# Side-chain substitutions in a minibinder against an Apilactobacillus helix-turn-helix protein

The target is a helix-turn-helix domain-containing protein from Apilactobacillus.

Target sequence: MNKKLGTEIHKLRDSQKMSIRQLSTYADISASYLSRLENNKVSNKIKPSTIDKISKALHISSKELYEAAGYNDLNNNEEKDIAQMIDNGDYMTFQGKELTDEDKELLKRLLRK

Starting binder: MTMAELLAEVRRSDAKFDKKFDAANKELGEAGDDDEADRRLIKRLERLDREYNRKFAEFRAKAQALQ

Computed backbone of the complex, before any changes:
């Protein structure tokens, strides 16, 4: 589940000639955790705060990493109440792209309680 | 010791840690589905984290004492 995210982080870090130590320091996360993430050795869902910290340290929009993580992608989200996710303002994607406000409104109308 | 001398020492220390972290990171990427190798490499990375944090705290204390 986190393989695409880890590959994207490594690619971006390498393109900026940043060491794993430097990125971990800038993002305020452990280098061991970052190494596990880049090498697809983290199986659990990555927290939004961690994605935000890495994005900021890489000087990129967090959107790229959220999309790479498949975070709240409708295709991958089997366990969550979609209506609740929309009401919470969760970051959501479909087919790897961020849901539009129109999409969210359509989903709310389709799923109304 | 001057602040310039401390900065040079920090840079040398960071370069040494970069080599150790980069080596362990590469080995972890190459380990594949070997759970025992993964556990050893992750423990080595965790040890490097602790060592780096300890060393950096020493440098911070030295920098604060120089101000």
């Amino acid at each position: 589940m986190n393989k695409k995210l880890g590959t994207e982080i490594h690619k971006l870090r390498d393109s900026q000639k940043m060491s794993i130590r430097q990125l971990s320091t800038y993002a305020d996360i452990s280098a061991s955790y970052l190494s596990r993430l880049e090498n697809n050795k983290v199986s659990n869902k990555i927290k939004p705060s961690t994605i935000d910290k890495i994005s900021k340290a890489l000087h990129i929009s967090s959107k790229e990493l959220y999309e790479a993580a498949g975070y709240n992608d409708l295709n991958n989200n089997e366990e969550k109440d979609i209506a609740q996710m929309i009401d919470n303002g969760d970051y959501m994607t479909f087919q790897g792209k961020e849901l539009t406000d129109e999409d969210k409104e359509l989903l709310k109308r389709l799923l109304r309680k | 010791m001057t602040m310039a001398e401390l900065l040079a020492e920090v840079r040398r220390s960071d370069a040494k840690f970069d080599k150790k972290f980069d080596a362990a990171n590469k080995e972890l990427g190459e380990a594949g589905d070997d759970d025992e190798a993964d556990r050893r490499l992750i423990k080595r990375l965790e040890r490097l984290d602790r060592e780096y944090n300890r060393k950096f705290a020493e440098f911070r204390a030295k920098a604060q004492a120089l101000q």

All structures and binding effects described here are computed predictions, not measurements.

1. Engineered into the starting binder, N25H/D49N is predicted to tighten binding greatly. In the binder's first helix, N25 hydrogen-bonds to target S35 and N39. Histidine keeps those bonds and reaches target R13 and E38 too, plausibly because its larger ring can both donate and accept. In the second helix, N49 gives up the aspartate's hydrogen bonds to target A31 and S32, while binder M3 and L7 gain contact with target L107. Histidine looks the likelier source of the gain, and both substitutions enter the new parent.

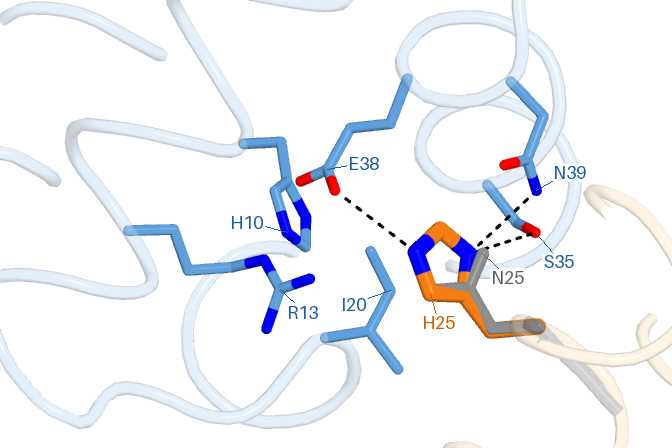
N25H near target R13, S35, E38 and N39, with the old binder laid onto the new pose (old side chain gray, new orange, target residues blue). Each close-up shows one of several predicted models, with close polar atoms joined by dashes; only those that persist from model to model count as bonds in the text.

2. With F21M/L45K, the predicted interaction is badly undermined. In the parent, binder F21 rests against target R21 and A31, and L45 against target S32. The variant cannot be placed reliably, so its contacts are unknown. Losing a flat ring or putting a charge into a packed position could each be responsible.

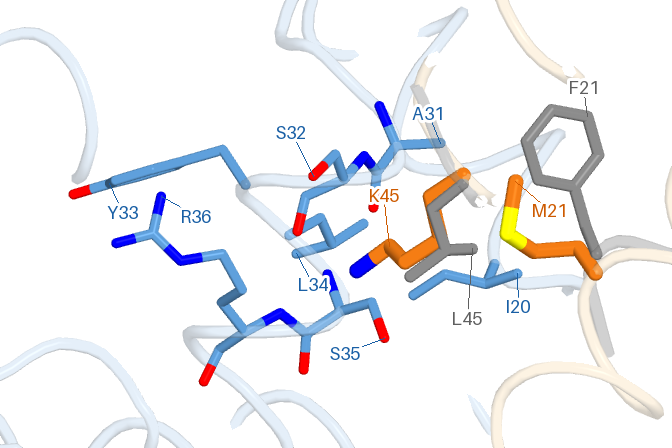
F21M/L45K laid onto the parent's pose, near target I20, A31, S32 and S35.

3. Per the model, D14N/G29I probably impairs recognition of the target severely. Binder D14 forms a salt bridge with target R21, and G29, late in the first helix, only grazes target N39. The substitutions remove a charge and add bulk, but with no trustworthy complex to inspect, their effects cannot be separated.

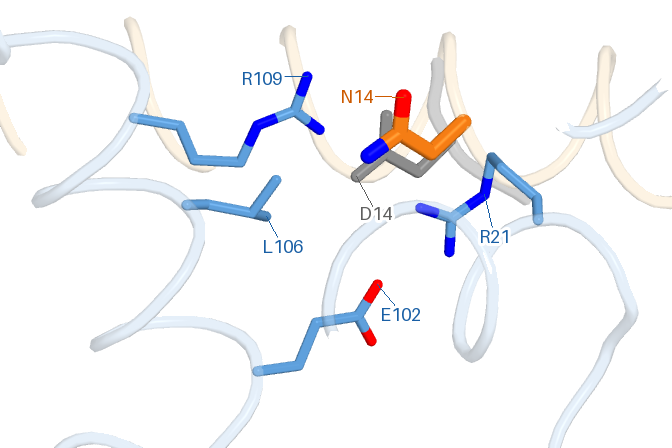
D14N with target R21, E102, L106 and R109.

4. The predicted effect of G29T/I42Q on affinity is strongly detrimental. Threonine gains a hydrogen bond to target N39, but binder H25 loses its backbone bond to that residue. In the second helix, I42 lies against target R36, which glutamine hardly reaches. Both replacements of G29 have now fared poorly, hinting that space is tight there, though neither came alone.

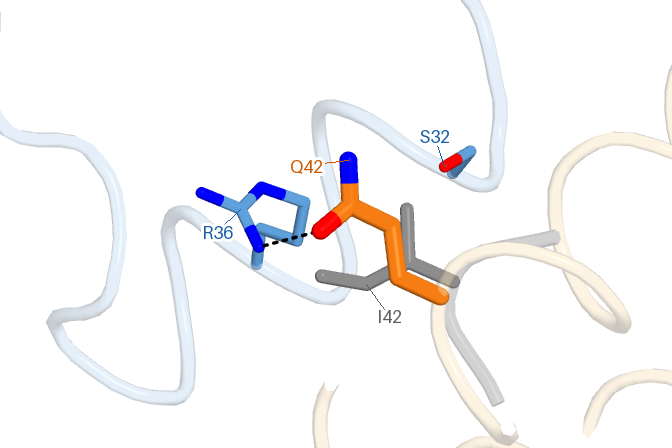
I42Q beside target S32 and R36.

5. Following V10A/R60K, the binder is expected to bind about as tightly as the parent. Alanine retains little of valine's contact with target L106. Near the binder's C-terminus, lysine leans on target L110 as arginine did, and its hydrogen bond goes to the backbone of target R112 instead of R109. Either long, positive side chain seems to serve, and the parent is kept.

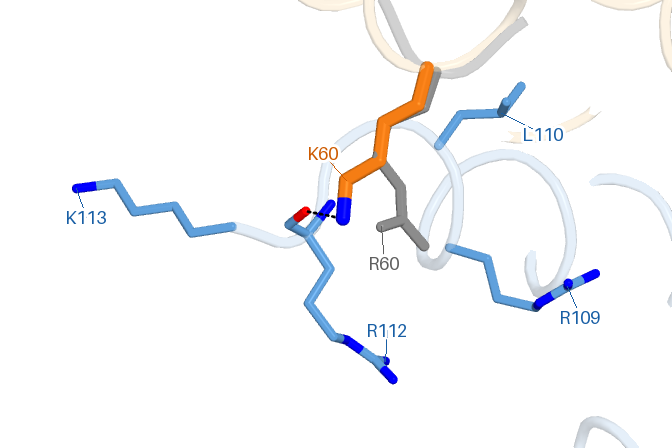
R60K among target R109, L110, R112 and K113.

6. Built into the parent, R11N/F56Y loosens predicted binding. Binder R11 lies along target E102 and forms a salt bridge with D103, and the short, neutral asparagine does neither. Tyrosine does not hold the phenylalanine's contacts with target R109 and L110. Binder M3 and L7 also come away from target L107, suggesting a weaker hold on the target's C-terminal helix.

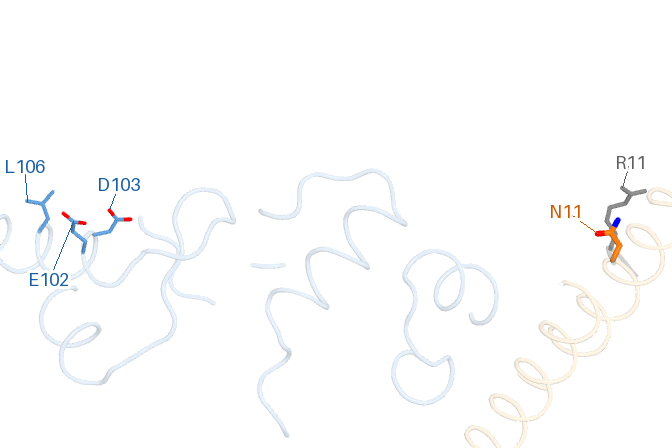
R11N facing target E102, D103 and L106.

7. With E46Q/Y52E, the modelled interaction is sharply undermined. Binder position 46 only brushes target S32 before and after. Y52, in the second helix, lies against target R21 and hydrogen-bonds to both R21 and R109, whereas glutamate offers just a salt bridge to R21. A matching charge seems a poor substitute for a ring that supplies both surface and a hydroxyl.

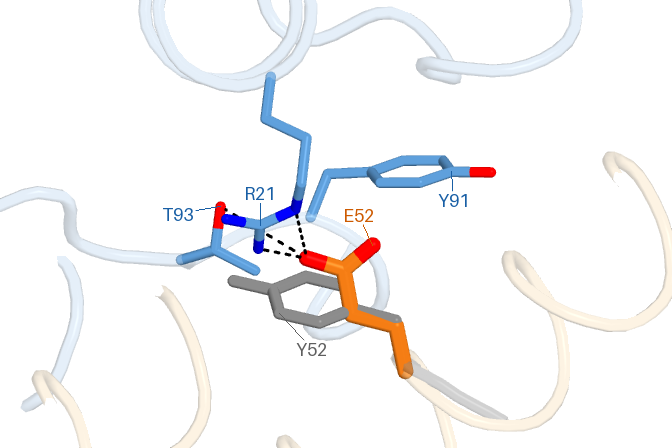
Y52E with target R21, Y91 and T93, the old binder laid onto the new pose.

8. Per the model, D18Q/H25L probably does major damage to recognition, and no dependable binding arrangement emerges. In the parent's first helix, D18 hydrogen-bonds to target S19 and forms a salt bridge with target R21. Glutamine lacks that charge, and leucine's side chain cannot make any of the hydrogen bonds of H25. Either loss could be decisive.

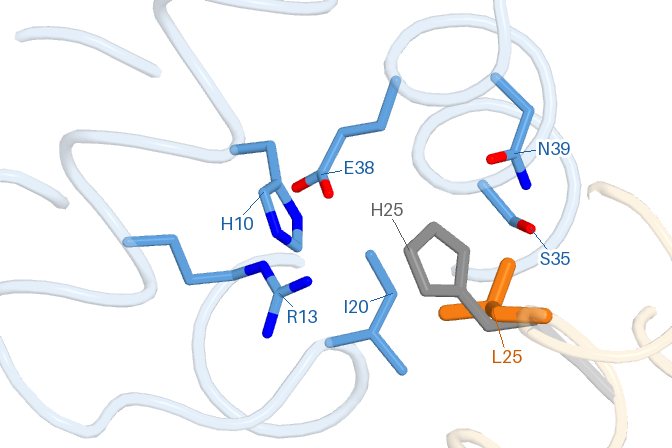
H25L laid onto the parent's pose, near target R13, S35, E38 and N39.

9. The expected effect of H25N/F59D on affinity is detrimental. Back at binder position 25, asparagine bonds to target S35 and N39 but no longer to R13 or E38, which supports the case for histidine. Position 59 has only a glancing contact with target L110 either way, but binder R60 stops resting on that leucine, so the aspartate may share the blame.

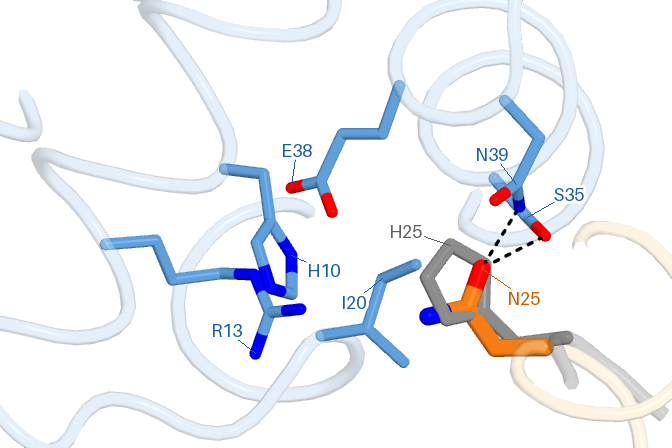
H25N with target R13, I20, S35, E38 and N39.

10. Following R60K/Q64R, the binder is predicted to hold the target about as tightly as the parent does. Lysine again keeps target L110 and switches its bond to the R112 backbone. Binder position 64 shifts from skimming target L110 and L111 to skimming R112 and K113, and binder A63 loses L110. This end of the helix appears forgiving, and the parent stays.

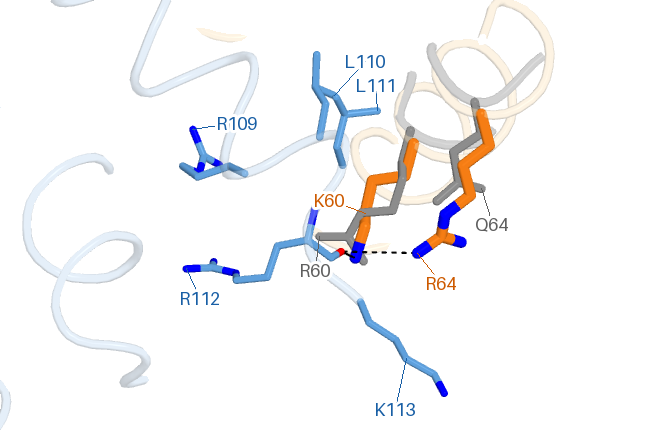
R60K/Q64R alongside target R109 through K113.

11. Introduced into the parent, H25T/F56L weakens computed binding. Threonine keeps target I20, S35 and the backbone bond with N39, but like asparagine it falls short of R13 and E38. Leucine at binder position 56 scarcely meets target L110, where phenylalanine covered R109 and L110. Binder F21 and Y52 also lose interactions with target R21, so several losses may contribute.

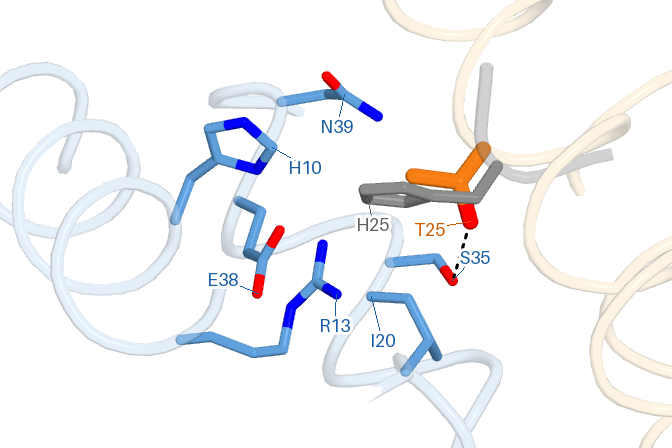
H25T with target R13, I20, S35, E38 and N39.

12. With L28A/L45R, the predicted interaction is heavily undermined, and the model finds no convincing way to dock the variant. Binder L28 normally nestles among target S35, R36 and K41, a space alanine would leave largely empty. Arginine puts a long, positive side chain where L45 meets target S32. This echoes L45K, though both charges arrived with a second substitution.

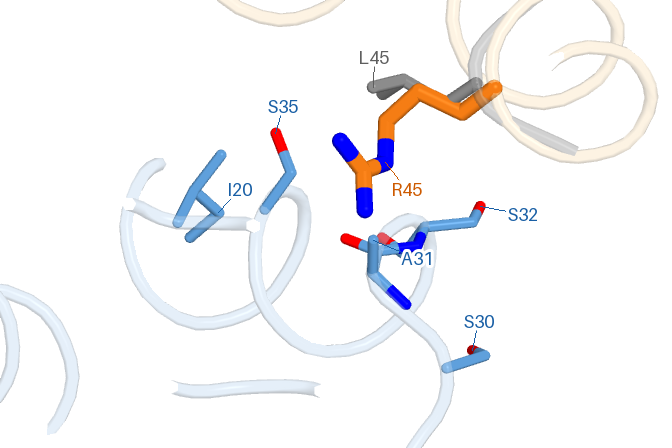
L45R laid onto the parent's pose, near target S30, A31, S32 and S35.

13. Per the model, D14N/D38N probably enhances recognition of the target. Both substitutions give up salt bridges, yet N14 still lies against target R21, and N38, in the binder's second helix, hydrogen-bonds to target K41. Binder L28, L45 and N49 gain contact with target N39, S35 and S30, respectively, while a few other contacts lapse, so the cause is unclear. The variant becomes the parent, and its tolerance of D14N points to G29I as the likelier problem in variant 3.

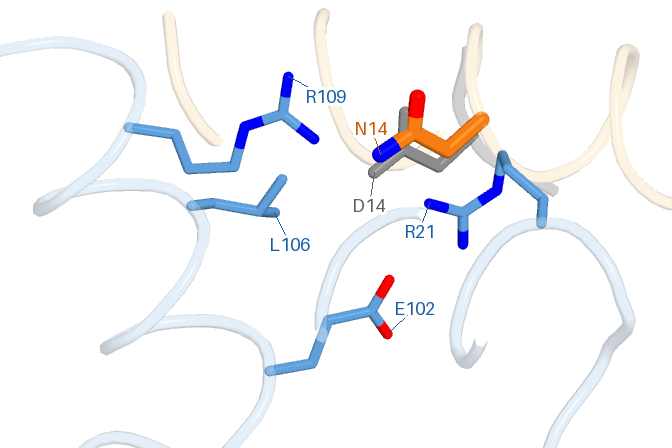
D14N with target R21, E102, L106 and R109.

14. From V10T/I42T, essentially no effect on affinity is expected. Threonine at binder position 10 keeps target L106 but lets go of L110, and at position 42 it still sits against target R36. Threonine branches like valine and isoleucine, which may explain why it manages at 42 where glutamine lost its hold. The parent is unchanged.

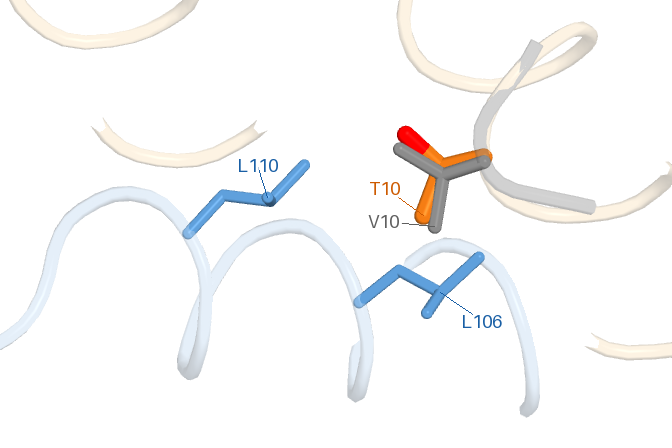
V10T next to target L106 and L110.

15. Following L28I/F59G, the binder is predicted to bind far less tightly. Isoleucine keeps target N39 and K41 but loses R36, and binder N38 loses its grip on K41, suggesting that the leucine's shape matters. Position 59 remains marginal to the interface, although glycine could destabilize the binder's second helix.

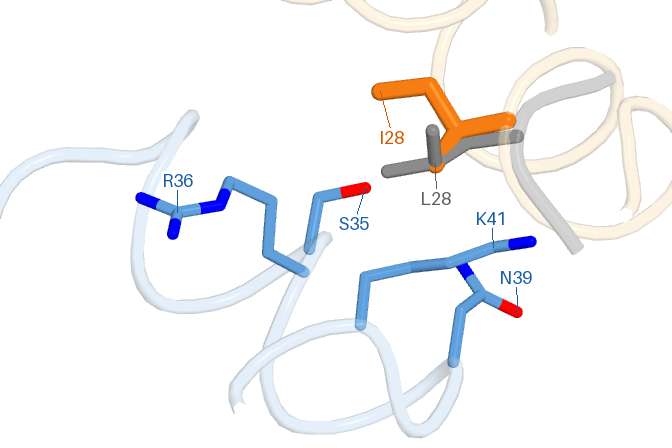
L28I among target S35, R36, N39 and K41.

16. Engineered into the parent, M3L/L28F loosens predicted binding drastically. Leucine at binder position 3 meets target F94 and L107 just as methionine did. Phenylalanine keeps target R36 and K41, trades N39 for S35, and gains a backbone bond with K41. However, binder L45 and N49 lose target S35 and S30, so the bulkier ring may be nudging the second helix away.

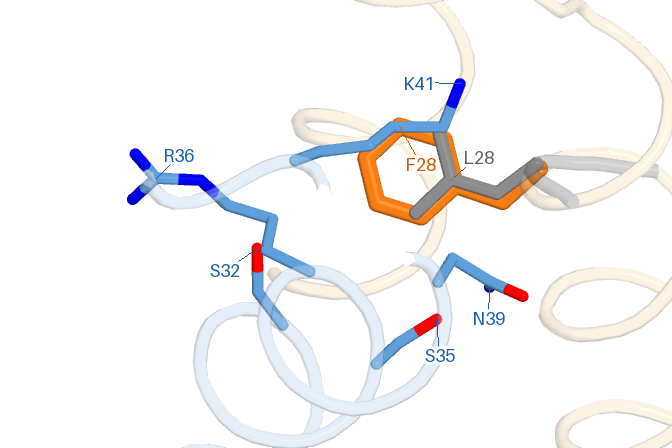
L28F among target S32, S35, R36, N39 and K41.

17. With D18S/N49V, the computed interaction is greatly undermined. Serine hydrogen-bonds to target R21 but forfeits the salt bridge and the bond to target S19. Valine touches target S32 but cannot reproduce the asparagine's hydrogen bond to the A31 backbone. Both polar sites are stripped back at once, and new contacts from binder F17 and F21 apparently do not compensate.

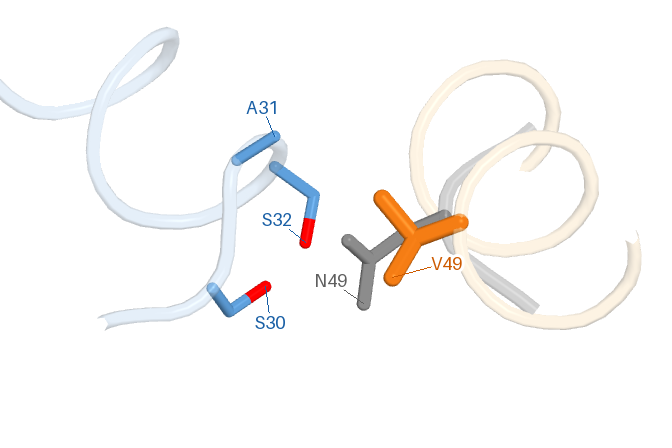
N49V beside target S30, A31 and S32.

18. Per the model, N49D/F56L probably improves recognition of the target. The restored aspartate hydrogen-bonds to the backbone of target A31 and S32 and to the S32 side chain. These residues begin a helix, where exposed backbone NH groups typically welcome a negative charge. L56 loses the phenylalanine's contacts with target L106, R109 and L110, while binder F21 and Y52 regain interactions with target R21. The aspartate is the likelier contributor, though it is not isolated, and both substitutions are kept.

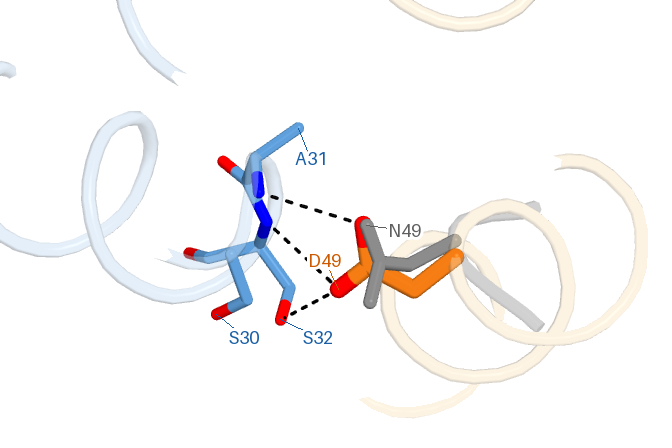
N49D beside target S30, A31 and S32.

The best design overall is variant 18, which differs from the start by D14N/N25H/D38N/F56L. It is predicted to bind far better than the starting binder, with a confidently modelled interface.

Final binder: MTMAELLAEVRRSNAKFDKKFDAAHKELGEAGDDDEANRRLIKRLERLDREYNRKLAEFRAKAQALQ

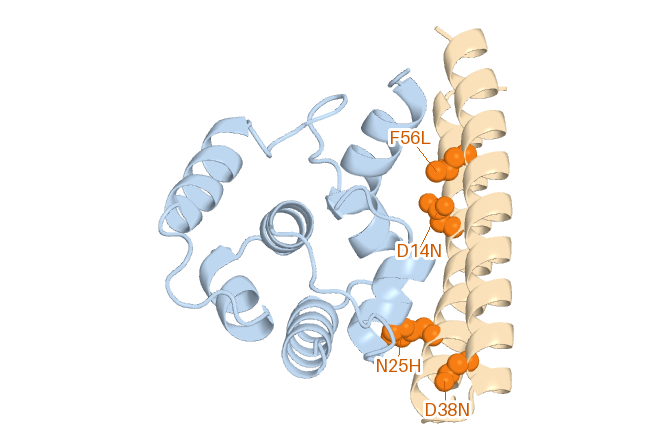
The final complex, with the target pale blue, the binder pale orange and the side chains that differ from the start as orange spheres.

So what does this target want? Substitutions always came in pairs, so single-position preferences are inferences. The predictions favor three polar anchors on the binder: histidine at 25 for target R13, S35, E38 and N39, aspartate at 49 for the helix start at target A31 and S32, and aspartate at 18 for target S19 and R21. Around them, they favor aromatic F21 and Y52 against target R21, L28 against target R36, N39 and K41, and L45 against target S32 and S35.

Toward the target's C-terminus, the models favor binder R11 opposite D103 and accept arginine or lysine at 60, with binder L7 and V10 covering the target's leucines. Neutral asparagines suffice at binder positions 14 and 38, position 10 tolerates alanine or threonine, 42 takes isoleucine or threonine, and 56 need not touch the target.

The predictions argue against replacing H25 or D18, resizing or reshaping L28, and removing the rings at 21 and 52. They also disfavor a positive charge at 45, a branched side chain in place of G29, and aspartate or glycine in place of F59.